# Designing a Binder for a Mixed-Charge Strand Surface on Topoisomerase III

The target is DNA topoisomerase III from Campylobacterales, or possibly one domain of it. The site poses a mixed chemical problem. Exposed strands offer aromatic and greasy side chains that reward close packing, yet lysines, arginines and acids sit among and around them. A binder must cover the greasy surface while giving each nearby charge a suitable partner. Our example is a minibinder of 68 residues. Its structures are computed models, and whether a swap strengthens, weakens or preserves binding is likewise a computed judgment, not a measurement.

Target sequence: MQKLTNFKKNKGNEMAITCPNCKKGTLKKGEKMVYCSEYKPTKNGDKWTNEGSCDFRIMFDQSKIFGKNLTPADIKNIVDGGTIENGQKKLSLDLDNKDFFVKIEKEEDEDL

Starting binder sequence: NEEVDDPEFAILVRMFQRADNPKLRKKKERLLALIESGGGPTREVFDQIQDFIYDVALARAEEEEELQ

Modelled complex:
């Protein structure tokens, strides 16, 4: 028998999305980035290391190159294979870009 | 090793520690000095660390295009 009230136990930091990089963890939503639950940041003296099995994270702030910030919905979109547009620029997932895990491309003319 | 209270900030600091480029050495040294004067990395420098990480990414991308 449930109590009179059951409050939400979900803090809203999970996105219910499987990490596309390791396919084991889930994505957590922070204030400034989305990161994989398998990332285990650890401070080792003056060194900051990852003791986890995955290094996946995407920063929301893409303003420097792409020209605007991403939302959690944008993250889900690119993880699902989609593309985010800003003017002539397109942003999509890039698992080979170990710095940011996204690629930003200019829209080409449709000559071809 | 220590458990961290702020995983997202720890991720950013690790990205900063790994970010290196000869063209940006002096900028990294100035930012390291600022962090040390404040007793270590804190959220106050989050935006500056993030900006530096992007500077390195841009420099690396530019170098890759030059090799094509």
């Amino acid at each position: 028998m449930q109590k009179l009230t059951n409050f939400k136990k979900n803090k809203g930091n999970e996105m219910a999305i499987t990490c596309p990089n390791c396919k084991k963890g889930t994505l957590k939503k922070g204030e400034k980035m989305v990161y994989c639950s398998e990332y285990k940041p650890t401070k080792n003296g003056d060194k900051w290391t990852n003791e986890g099995s995955c290094d996946f994270r995407i920063m929301f702030d893409q303003s420097k190159i792409f020209g605007k910030n991403l939302t959690p919905a944008d993250i889900k979109n690119i993880v699902d294979g989609g593309t985010i547009e800003n003017g002539q620029k397109k942003l999509s997932l890039d698992l080979d870009n170990k710095d940011f895990f996204v690629k930003i491309e200019k829209e080409e003319d449709e000559d071809l | 090793n220590e458990e961290v209270d702020d995983p997202e900030f720890a991720i950013l600091v690790r990205m900063f520690q790994r970010a290196d480029n000869p063209k940006l050495r002096k900028k990294k040294e100035r930012l390291l000095a600022l962090i040390e004067s404040g007793g270590g990395p804190t959220r106050e420098v989050f935006d500056q660390i993030q900006d530096f990480i992007y500077d390195v990414a841009l420099a690396r991308a530019e170098e890759e295009e030059e090799l094509q």

In the starting model, the binder's helix 1 lies across the target's M33, Y35, W48 and M59, while its helix 3 reaches K32, K64 and F100. Each trial below alters the incumbent, the best design so far, and the starting design is the first to hold that place.

## Trial 1: N1G and Q17D

N1, in the loop before helix 1, only grazes the target's T42, K43, N44 and E51. Q17, on helix 1, packs against the target's W48 and hydrogen-bonds to the backbone of D46 and W48.

Under N1G with Q17D, the affinity of this binder is predicted not to move, so the incumbent stays. G1 grazes the same residues, and D17 has no steady contact. Q17's contacts therefore seem to contribute little.

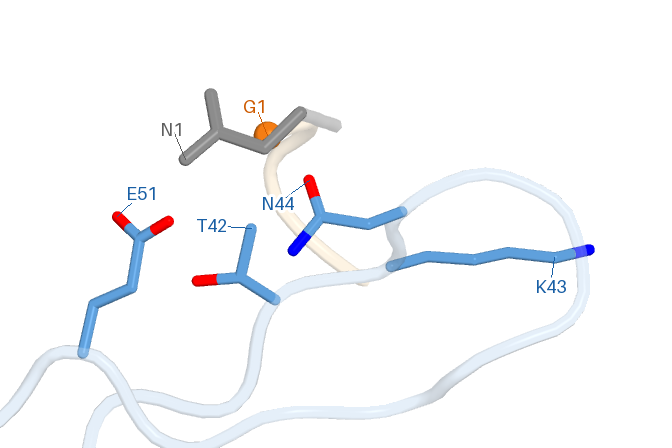
Close-up of N1G, with the old side chain gray, the new one orange and the target's T42, K43, N44 and E51 blue. Dashes in these pictures mark polar contacts in a single prediction; only those that persist from model to model count as bonds in the text.

## Trial 2: E8D and T42S

E8, on helix 1, packs on the target's G30, E31, K32, M33 and Y35, and its side chain hydrogen-bonds to the backbone of E31, K32 and M33. The binder's own T42, in a loop, has no steady contact.

With the incumbent as the point of comparison, the predicted binding outcome for E8D with T42S is a wash, and neither swap is kept. D8 holds most of the packing and the bonds to E31 and K32, while S42 still touches nothing steadily. The likely reason is that aspartate, though shorter, keeps the acid's negative charge and hydrogen-bonding ability.

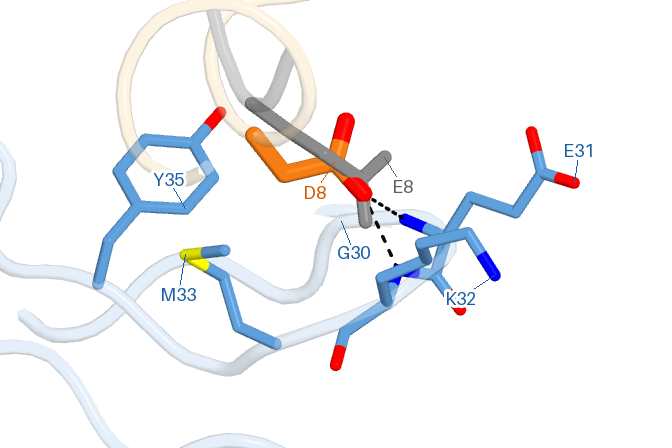
Close-up of E8D beside the target's G30, E31, K32, M33 and Y35.

## Trial 3: E2D and R18W

E2, in the first loop, shares a backbone-to-backbone hydrogen bond with the target's K43. R18, on helix 1, forms a salt bridge with D55 but also sits near the like charge of R57.

The E2D, R18W variant's affinity for the target is estimated to be close to that of the incumbent, which stays in place. D2 keeps only a light touch on T42 and K43, and W18 has no steady contact. Leaving R57's like charge may offset losing D55, though the contacts do not settle this.

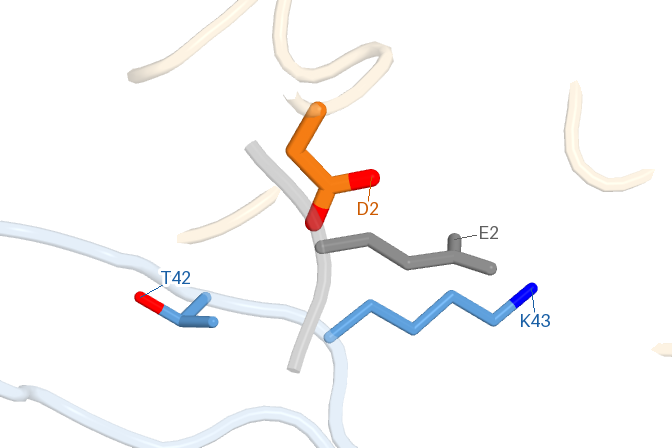
Close-up of E2D beside the target's T42 and K43.

## Trial 4: F9Y and A10S

Both residues are on helix 1. F9 makes no steady contact, while A10 packs on the target's P41 and W48.

Under F9Y with A10S, the affinity of this binder is predicted to move upward, and the pair becomes part of the incumbent. Y9 now brushes W48. S10 gives up P41, keeps W48 and gains a hydrogen bond to Y39. That bond, which alanine's side chain cannot make, is a plausible source of the gain, but the trial does not separate the two swaps.

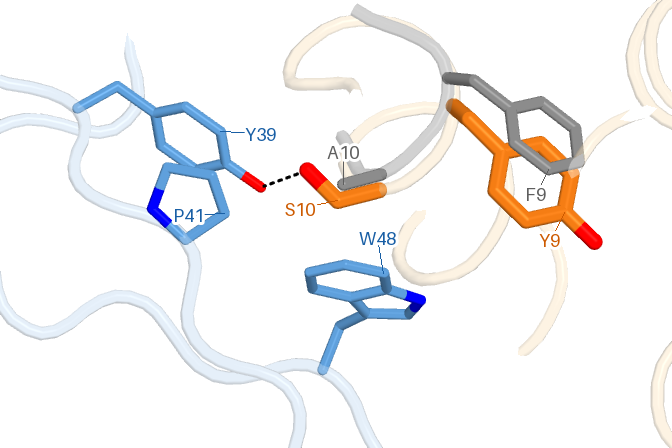
Close-up of F9Y and A10S beside the target's Y39, P41 and W48.

## Trial 5: S10I and R14Q

S10 holds the hydrogen bond to the target's Y39 and packs on W48. R14, one turn along helix 1, also packs on W48 and pairs with D55, with R57's like charge nearby.

With the incumbent as the point of comparison, the predicted outcome for S10I with R14Q is a wash, so S10 and R14 remain. I10 packs on P41, T42 and W48. Q14 loses the salt bridge but hydrogen-bonds to Y39 and to the backbone of T49. The new packing and polar contacts probably compensate for those given up.

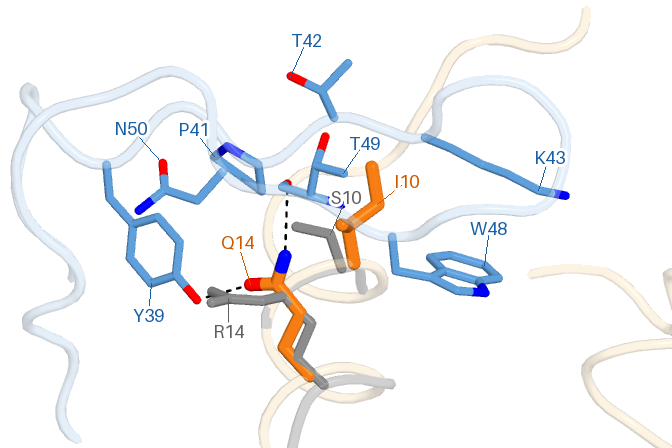
Close-up of S10I and R14Q beside the target's Y39, P41, T42, K43, W48, T49 and N50.

## Trial 6: D51G and E65H

These swaps fall on helix 3. D51 forms a salt bridge with the target's K64, and E65 forms one with K106.

The D51G, E65H variant's affinity for the target is estimated to be close to that of the incumbent, which is unchanged. G51 merely grazes K64, and H65 makes no steady contact. Neither salt bridge, it seems, carries much of the predicted affinity.

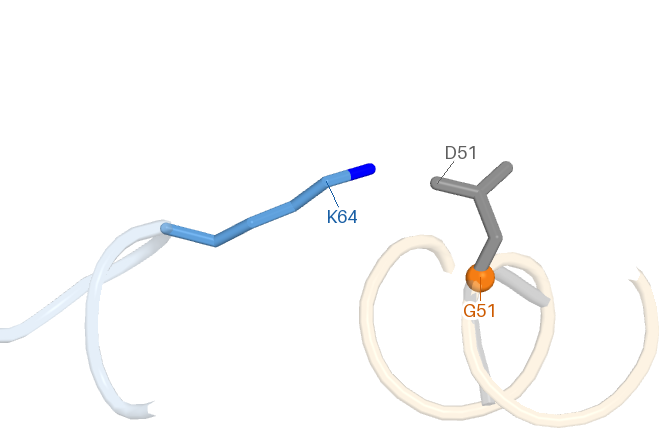
Close-up of D51G beside the target's K64.

## Trial 7: E2D and E3D

E2 and E3 lie in the loop ahead of helix 1. In the current incumbent, neither has a steady contact with the target.

Under E2D with E3D, the affinity of this binder is predicted not to move, and the glutamates stay. Both aspartates are equally free of contact. Acid replaces acid where nothing is being gripped, so little change is expected.

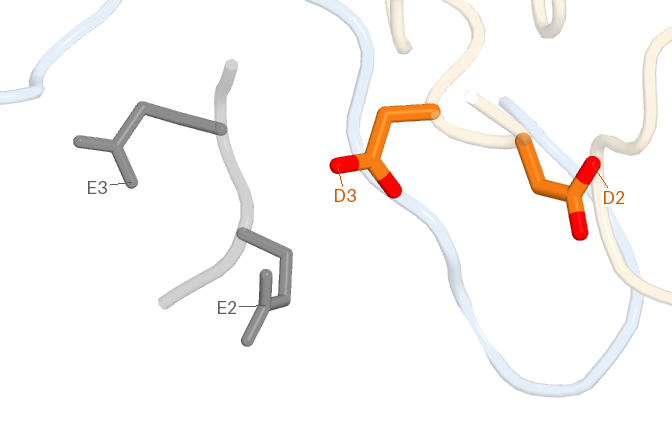
Close-up of E2D and E3D, with the old binder laid onto the new pose and no target residue near enough to be drawn.

## Trial 8: P7A and Y54D

P7, on helix 1, packs on the target's Y35 and Y39. Y54, on helix 3, packs on M59, K64 and F100 and hydrogen-bonds to the backbone of D61.

With the incumbent as the point of comparison, the predicted outcome for P7A with Y54D is a gain, and both swaps carry forward. A7 keeps both tyrosines. D54 keeps only K64, whose positive charge suits an acid. Elsewhere, the backbones of I11 and D51 gain hydrogen bonds to Y39 and K64. Because Y54 loses so much contact, the contacts do not fully explain the gain, nor can it be assigned to one swap.

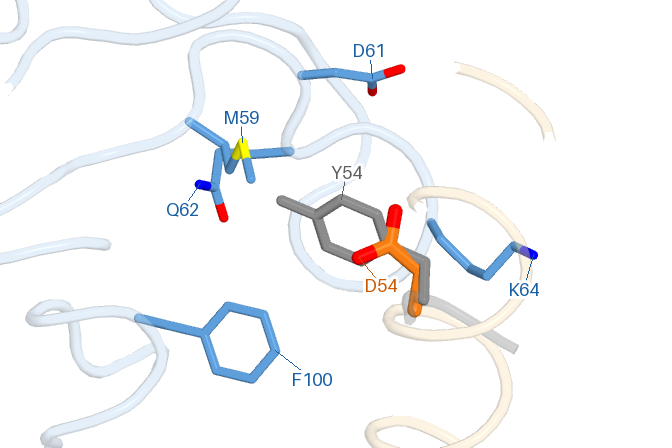
Close-up of Y54D beside the target's M59, D61, Q62, K64 and F100.

## Trial 9: R18L

R18 now forms its salt bridge with the target's D99 and still sits near R57.

The R18L variant's affinity for the target is estimated to be far lower than that of the incumbent, so the arginine is retained. L18 has no steady contact. The likely cost is the lost charge pair with D99, which leucine cannot form. R18W was neutral in the earlier incumbent, where the arginine's partner was D55, so the value of R18 may depend on its surroundings.

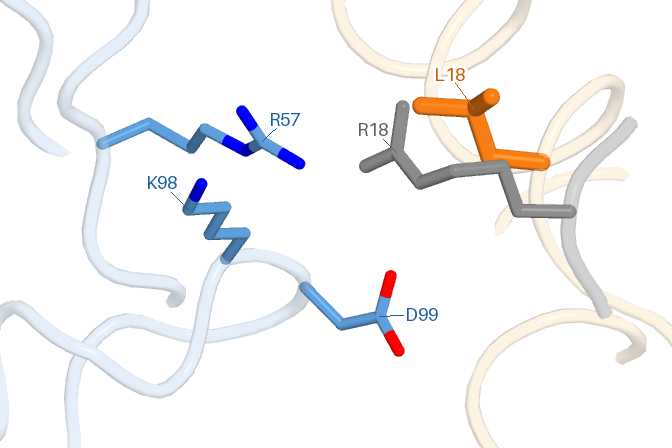
Close-up of R18L beside the target's R57, K98 and D99.

## Trial 10: E8H and M15Y

E8 packs on the target's G30, M33 and Y35 and hydrogen-bonds to the backbone of E31 and K32. M15, further along helix 1, packs on R57, M59, D99 and F100.

Under E8H with M15Y, the affinity of this binder is predicted to move sharply downward, and the incumbent holds. The model gives no trustworthy placement for this variant, so its new contacts cannot be read. Losing the acid at position 8 is one possible cause, but M15Y is not ruled out.

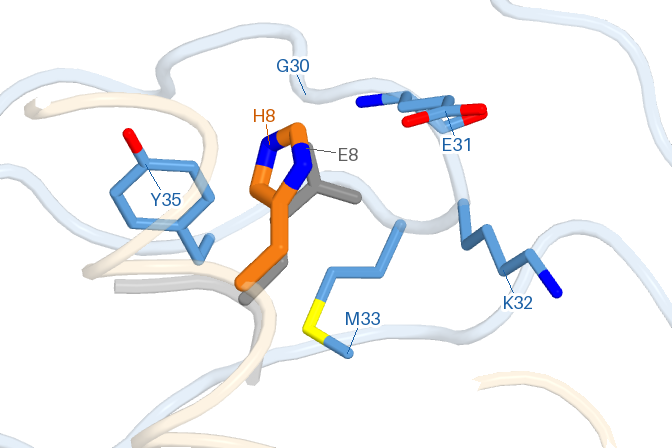
Close-up of E8H beside the target's G30, E31, K32, M33 and Y35.

## Trial 11: E8M

Here E8 is swapped alone, from the same packing on G30, M33 and Y35 and the same hydrogen bonds to the backbone of E31 and K32.

With the incumbent as the point of comparison, the predicted outcome for E8M is a large loss, and E8 stays. M8 still packs on G30, K32, M33 and Y35, but the hydrogen bonds are gone. Methionine supplies greasy surface without the acid's charge or polarity, which probably explains the drop.

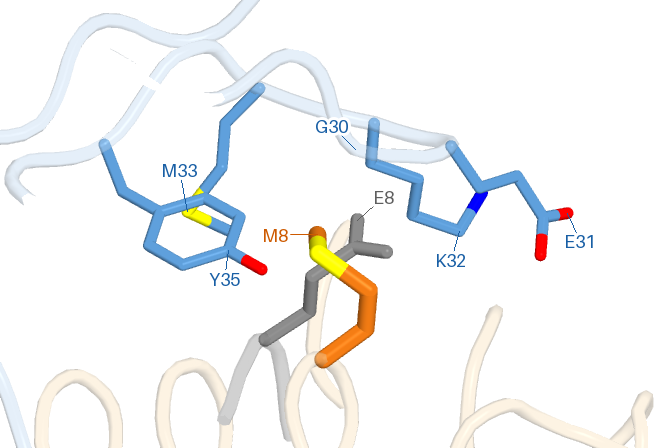
Close-up of E8M beside the target's G30, E31, K32, M33 and Y35.

## Trial 12: V13Y

V13, on helix 1, packs on the target's W48.

The V13Y variant's affinity for the target is estimated to be higher than that of the incumbent, and Y13 is carried forward. The new side chain packs on the same tryptophan. L12 also gains packing on M33 and M59, and Q50 gains a hydrogen bond to K32. A larger, aromatic side chain probably suits W48 better than valine does.

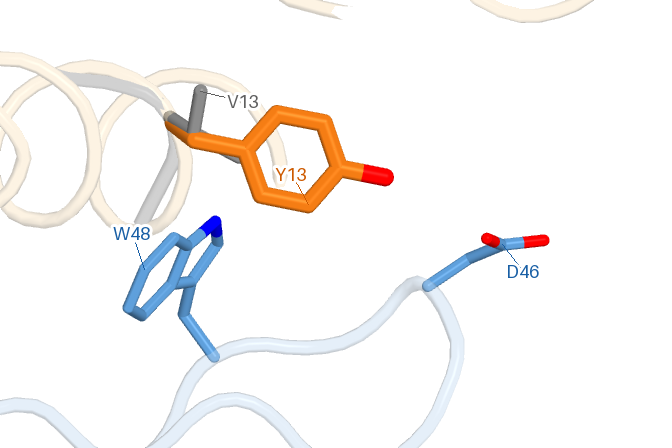
Close-up of V13Y beside the target's D46 and W48.

## Trial 13: L12A and I53K

L12, on helix 1, packs on the target's M33 and M59. I53, on helix 3, packs on F100.

Under L12A with I53K, the affinity of this binder is predicted to fall a long way, so both greasy residues stay. A12 reaches nothing steadily. K53 trades F100 for packing on M59 and a salt bridge with D61. The loss of greasy contact is the likely cause, though the trial cannot say which position matters more.

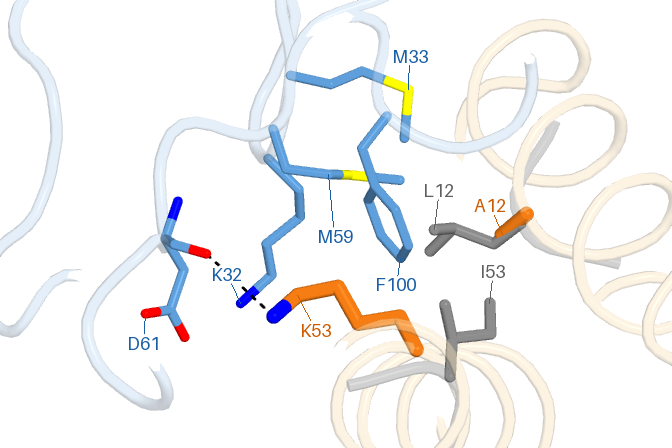
Close-up of L12A and I53K beside the target's K32, M33, M59, D61 and F100.

## Trial 14: A61L

A61, towards the end of helix 3, only grazes the target's I65.

With the incumbent as the point of comparison, the predicted outcome for A61L is a wash, and alanine remains. L61 does pack on I65, one greasy side chain against another, but this added contact appears to be worth little here.

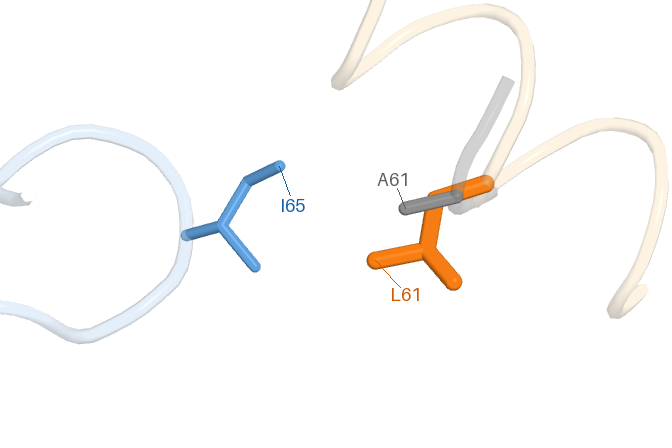
Close-up of A61L beside the target's I65.

## Trial 15: Q50I

Q50, on helix 3, packs on the target's K32 and hydrogen-bonds to it.

The Q50I variant's affinity for the target is estimated to be lower than that of the incumbent, so Q50 is kept. I50 packs on K32 and M59 but has no hydrogen bond to offer, and nearby D47 loses its salt bridge with K32. Isoleucine's lack of polarity probably suits this lysine poorly.

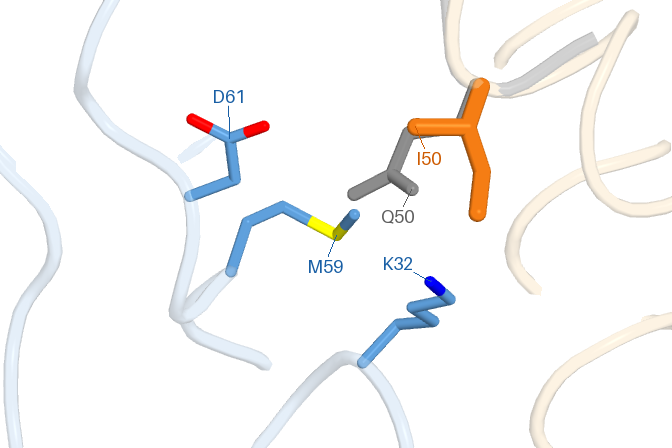
Close-up of Q50I beside the target's K32, M59 and D61.

## Trial 16: E8F and R18Y

E8 again packs on the target's G30, E31, M33 and Y35 and hydrogen-bonds to the backbone of E31 and K32. R18 pairs with D99, near R57.

Under E8F with R18Y, the affinity of this binder is predicted to drop steeply, and the incumbent stands. No reliable pose emerges, so the new contacts are unknown. Both swaps remove a charge that had a partner, which may explain the result without dividing the blame.

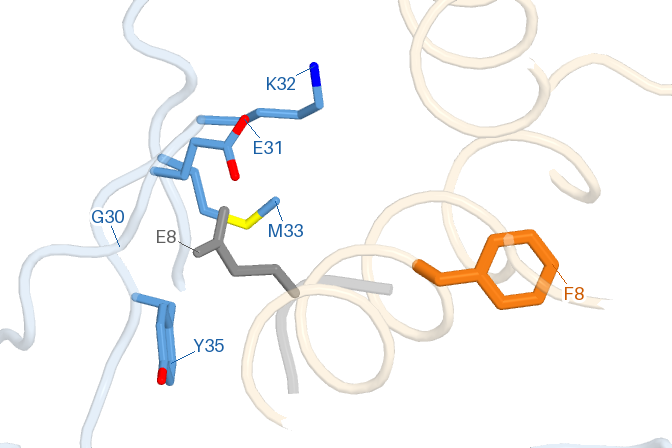
Close-up of E8F, laid onto the earlier design's pose, beside the target's G30, E31, K32, M33 and Y35.

## Trial 17: S10K and R18V

S10 hydrogen-bonds to the target's Y39 and packs on W48, and R18 keeps its salt bridge with D99.

With the incumbent as the point of comparison, the predicted outcome for S10K with R18V is a large loss, and neither swap is adopted. The binder's pose shifts. K10 packs on P41 and W48 without the bond to Y39, and V18 has no steady contact. Losing R18's charge is a likely contributor, as with R18L, but the share due to S10K is unclear.

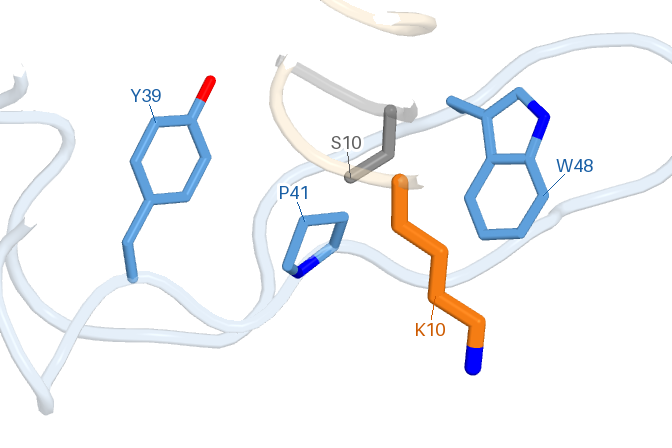
Close-up of S10K beside the target's Y39, P41 and W48.

## Trial 18: D6P and F46M

D6, at the start of helix 1, packs on the target's W48. F46, on helix 3, packs on K32.

The D6P, F46M variant's affinity for the target is estimated to be higher than that of the incumbent, and it takes over that role. P6 moves to the target's F7, where V4 joins it, and M46 stays on K32. D5 also gains a hydrogen bond to Y35. Nonpolar proline probably suits F7 better than a charged acid would, but the two swaps are not separated.

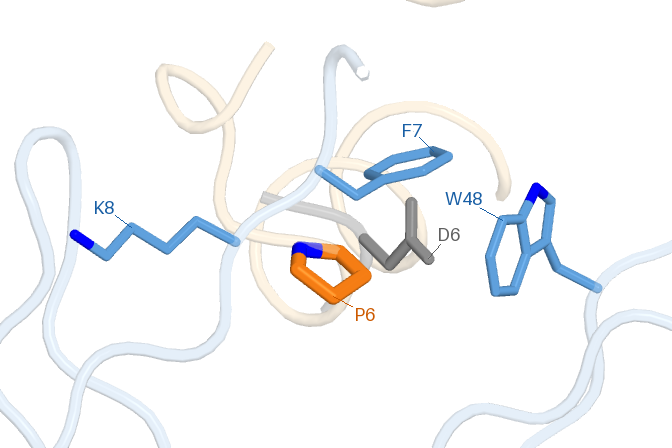
Close-up of D6P beside the target's F7, K8 and W48.

## Trial 19: Q17L and G40T

Q17 has no steady contact in this incumbent. G40, in the loop before helix 3, only grazes the target's N6.

Under Q17L with G40T, the affinity of this binder is predicted not to move, so the incumbent is kept. L17 remains without steady contact, while T40 packs on N6. That small added contact seems to bring no visible benefit.

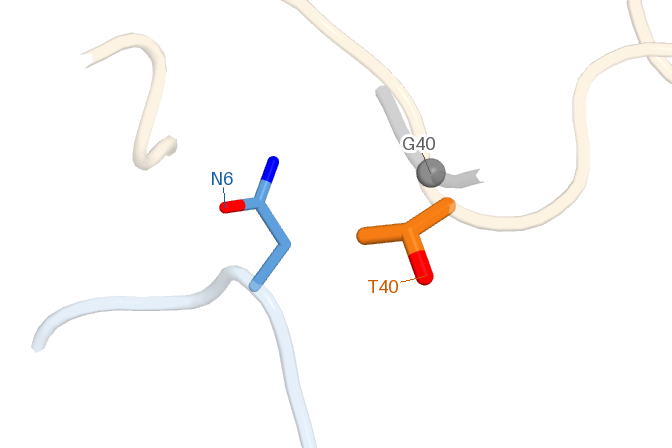
Close-up of G40T beside the target's N6.

## The design that stands

The best design is the one from Trial 18, carrying D6P, P7A, F9Y, A10S, V13Y, F46M and Y54D. Its affinity is predicted to be far higher than that of the starting design.

Final binder sequence: NEEVDPAEYSILYRMFQRADNPKLRKKKERLLALIESGGGPTREVMDQIQDFIDDVALARAEEEEELQ

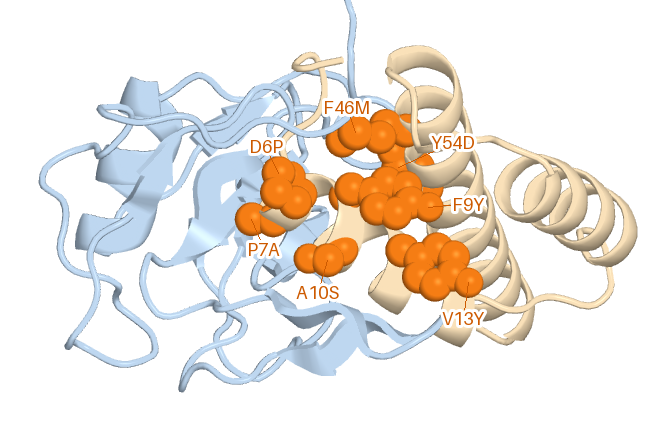
The whole final complex, with the target pale blue, the binder pale orange and the side chains that differ from the start shown as orange spheres.

## What this target wants from a binder

The predictions favor a helix 1 that combines greasy packing with a few well-placed charges. Position 8 wants an acid: aspartate is tolerated, whereas methionine alone is costly, and histidine and phenylalanine fail in paired trials. Position 18 favors arginine once it pairs with the target's D99, although tryptophan was neutral in an earlier setting. Position 13 favors tyrosine against W48.

Other preferences are less certain. Serine at position 10 arrived with a gain, yet isoleucine, tested with R14Q, did no harm. Leucine at 12 and isoleucine at 53 appear worth keeping as a greasy pair, since they were only replaced together. Proline at 6 and methionine at 46 also arrived together, as did alanine at 7 and aspartate at 54.

On helix 3, position 50 wants a polar side chain such as glutamine beside the target's K32. Positions 17 and 61 tolerate change, so added greasy surface there is unlikely to help. Above all, avoid replacing a partnered charge with a greasy side chain merely because it can still pack: at position 8, packing survives and the predicted affinity still collapses.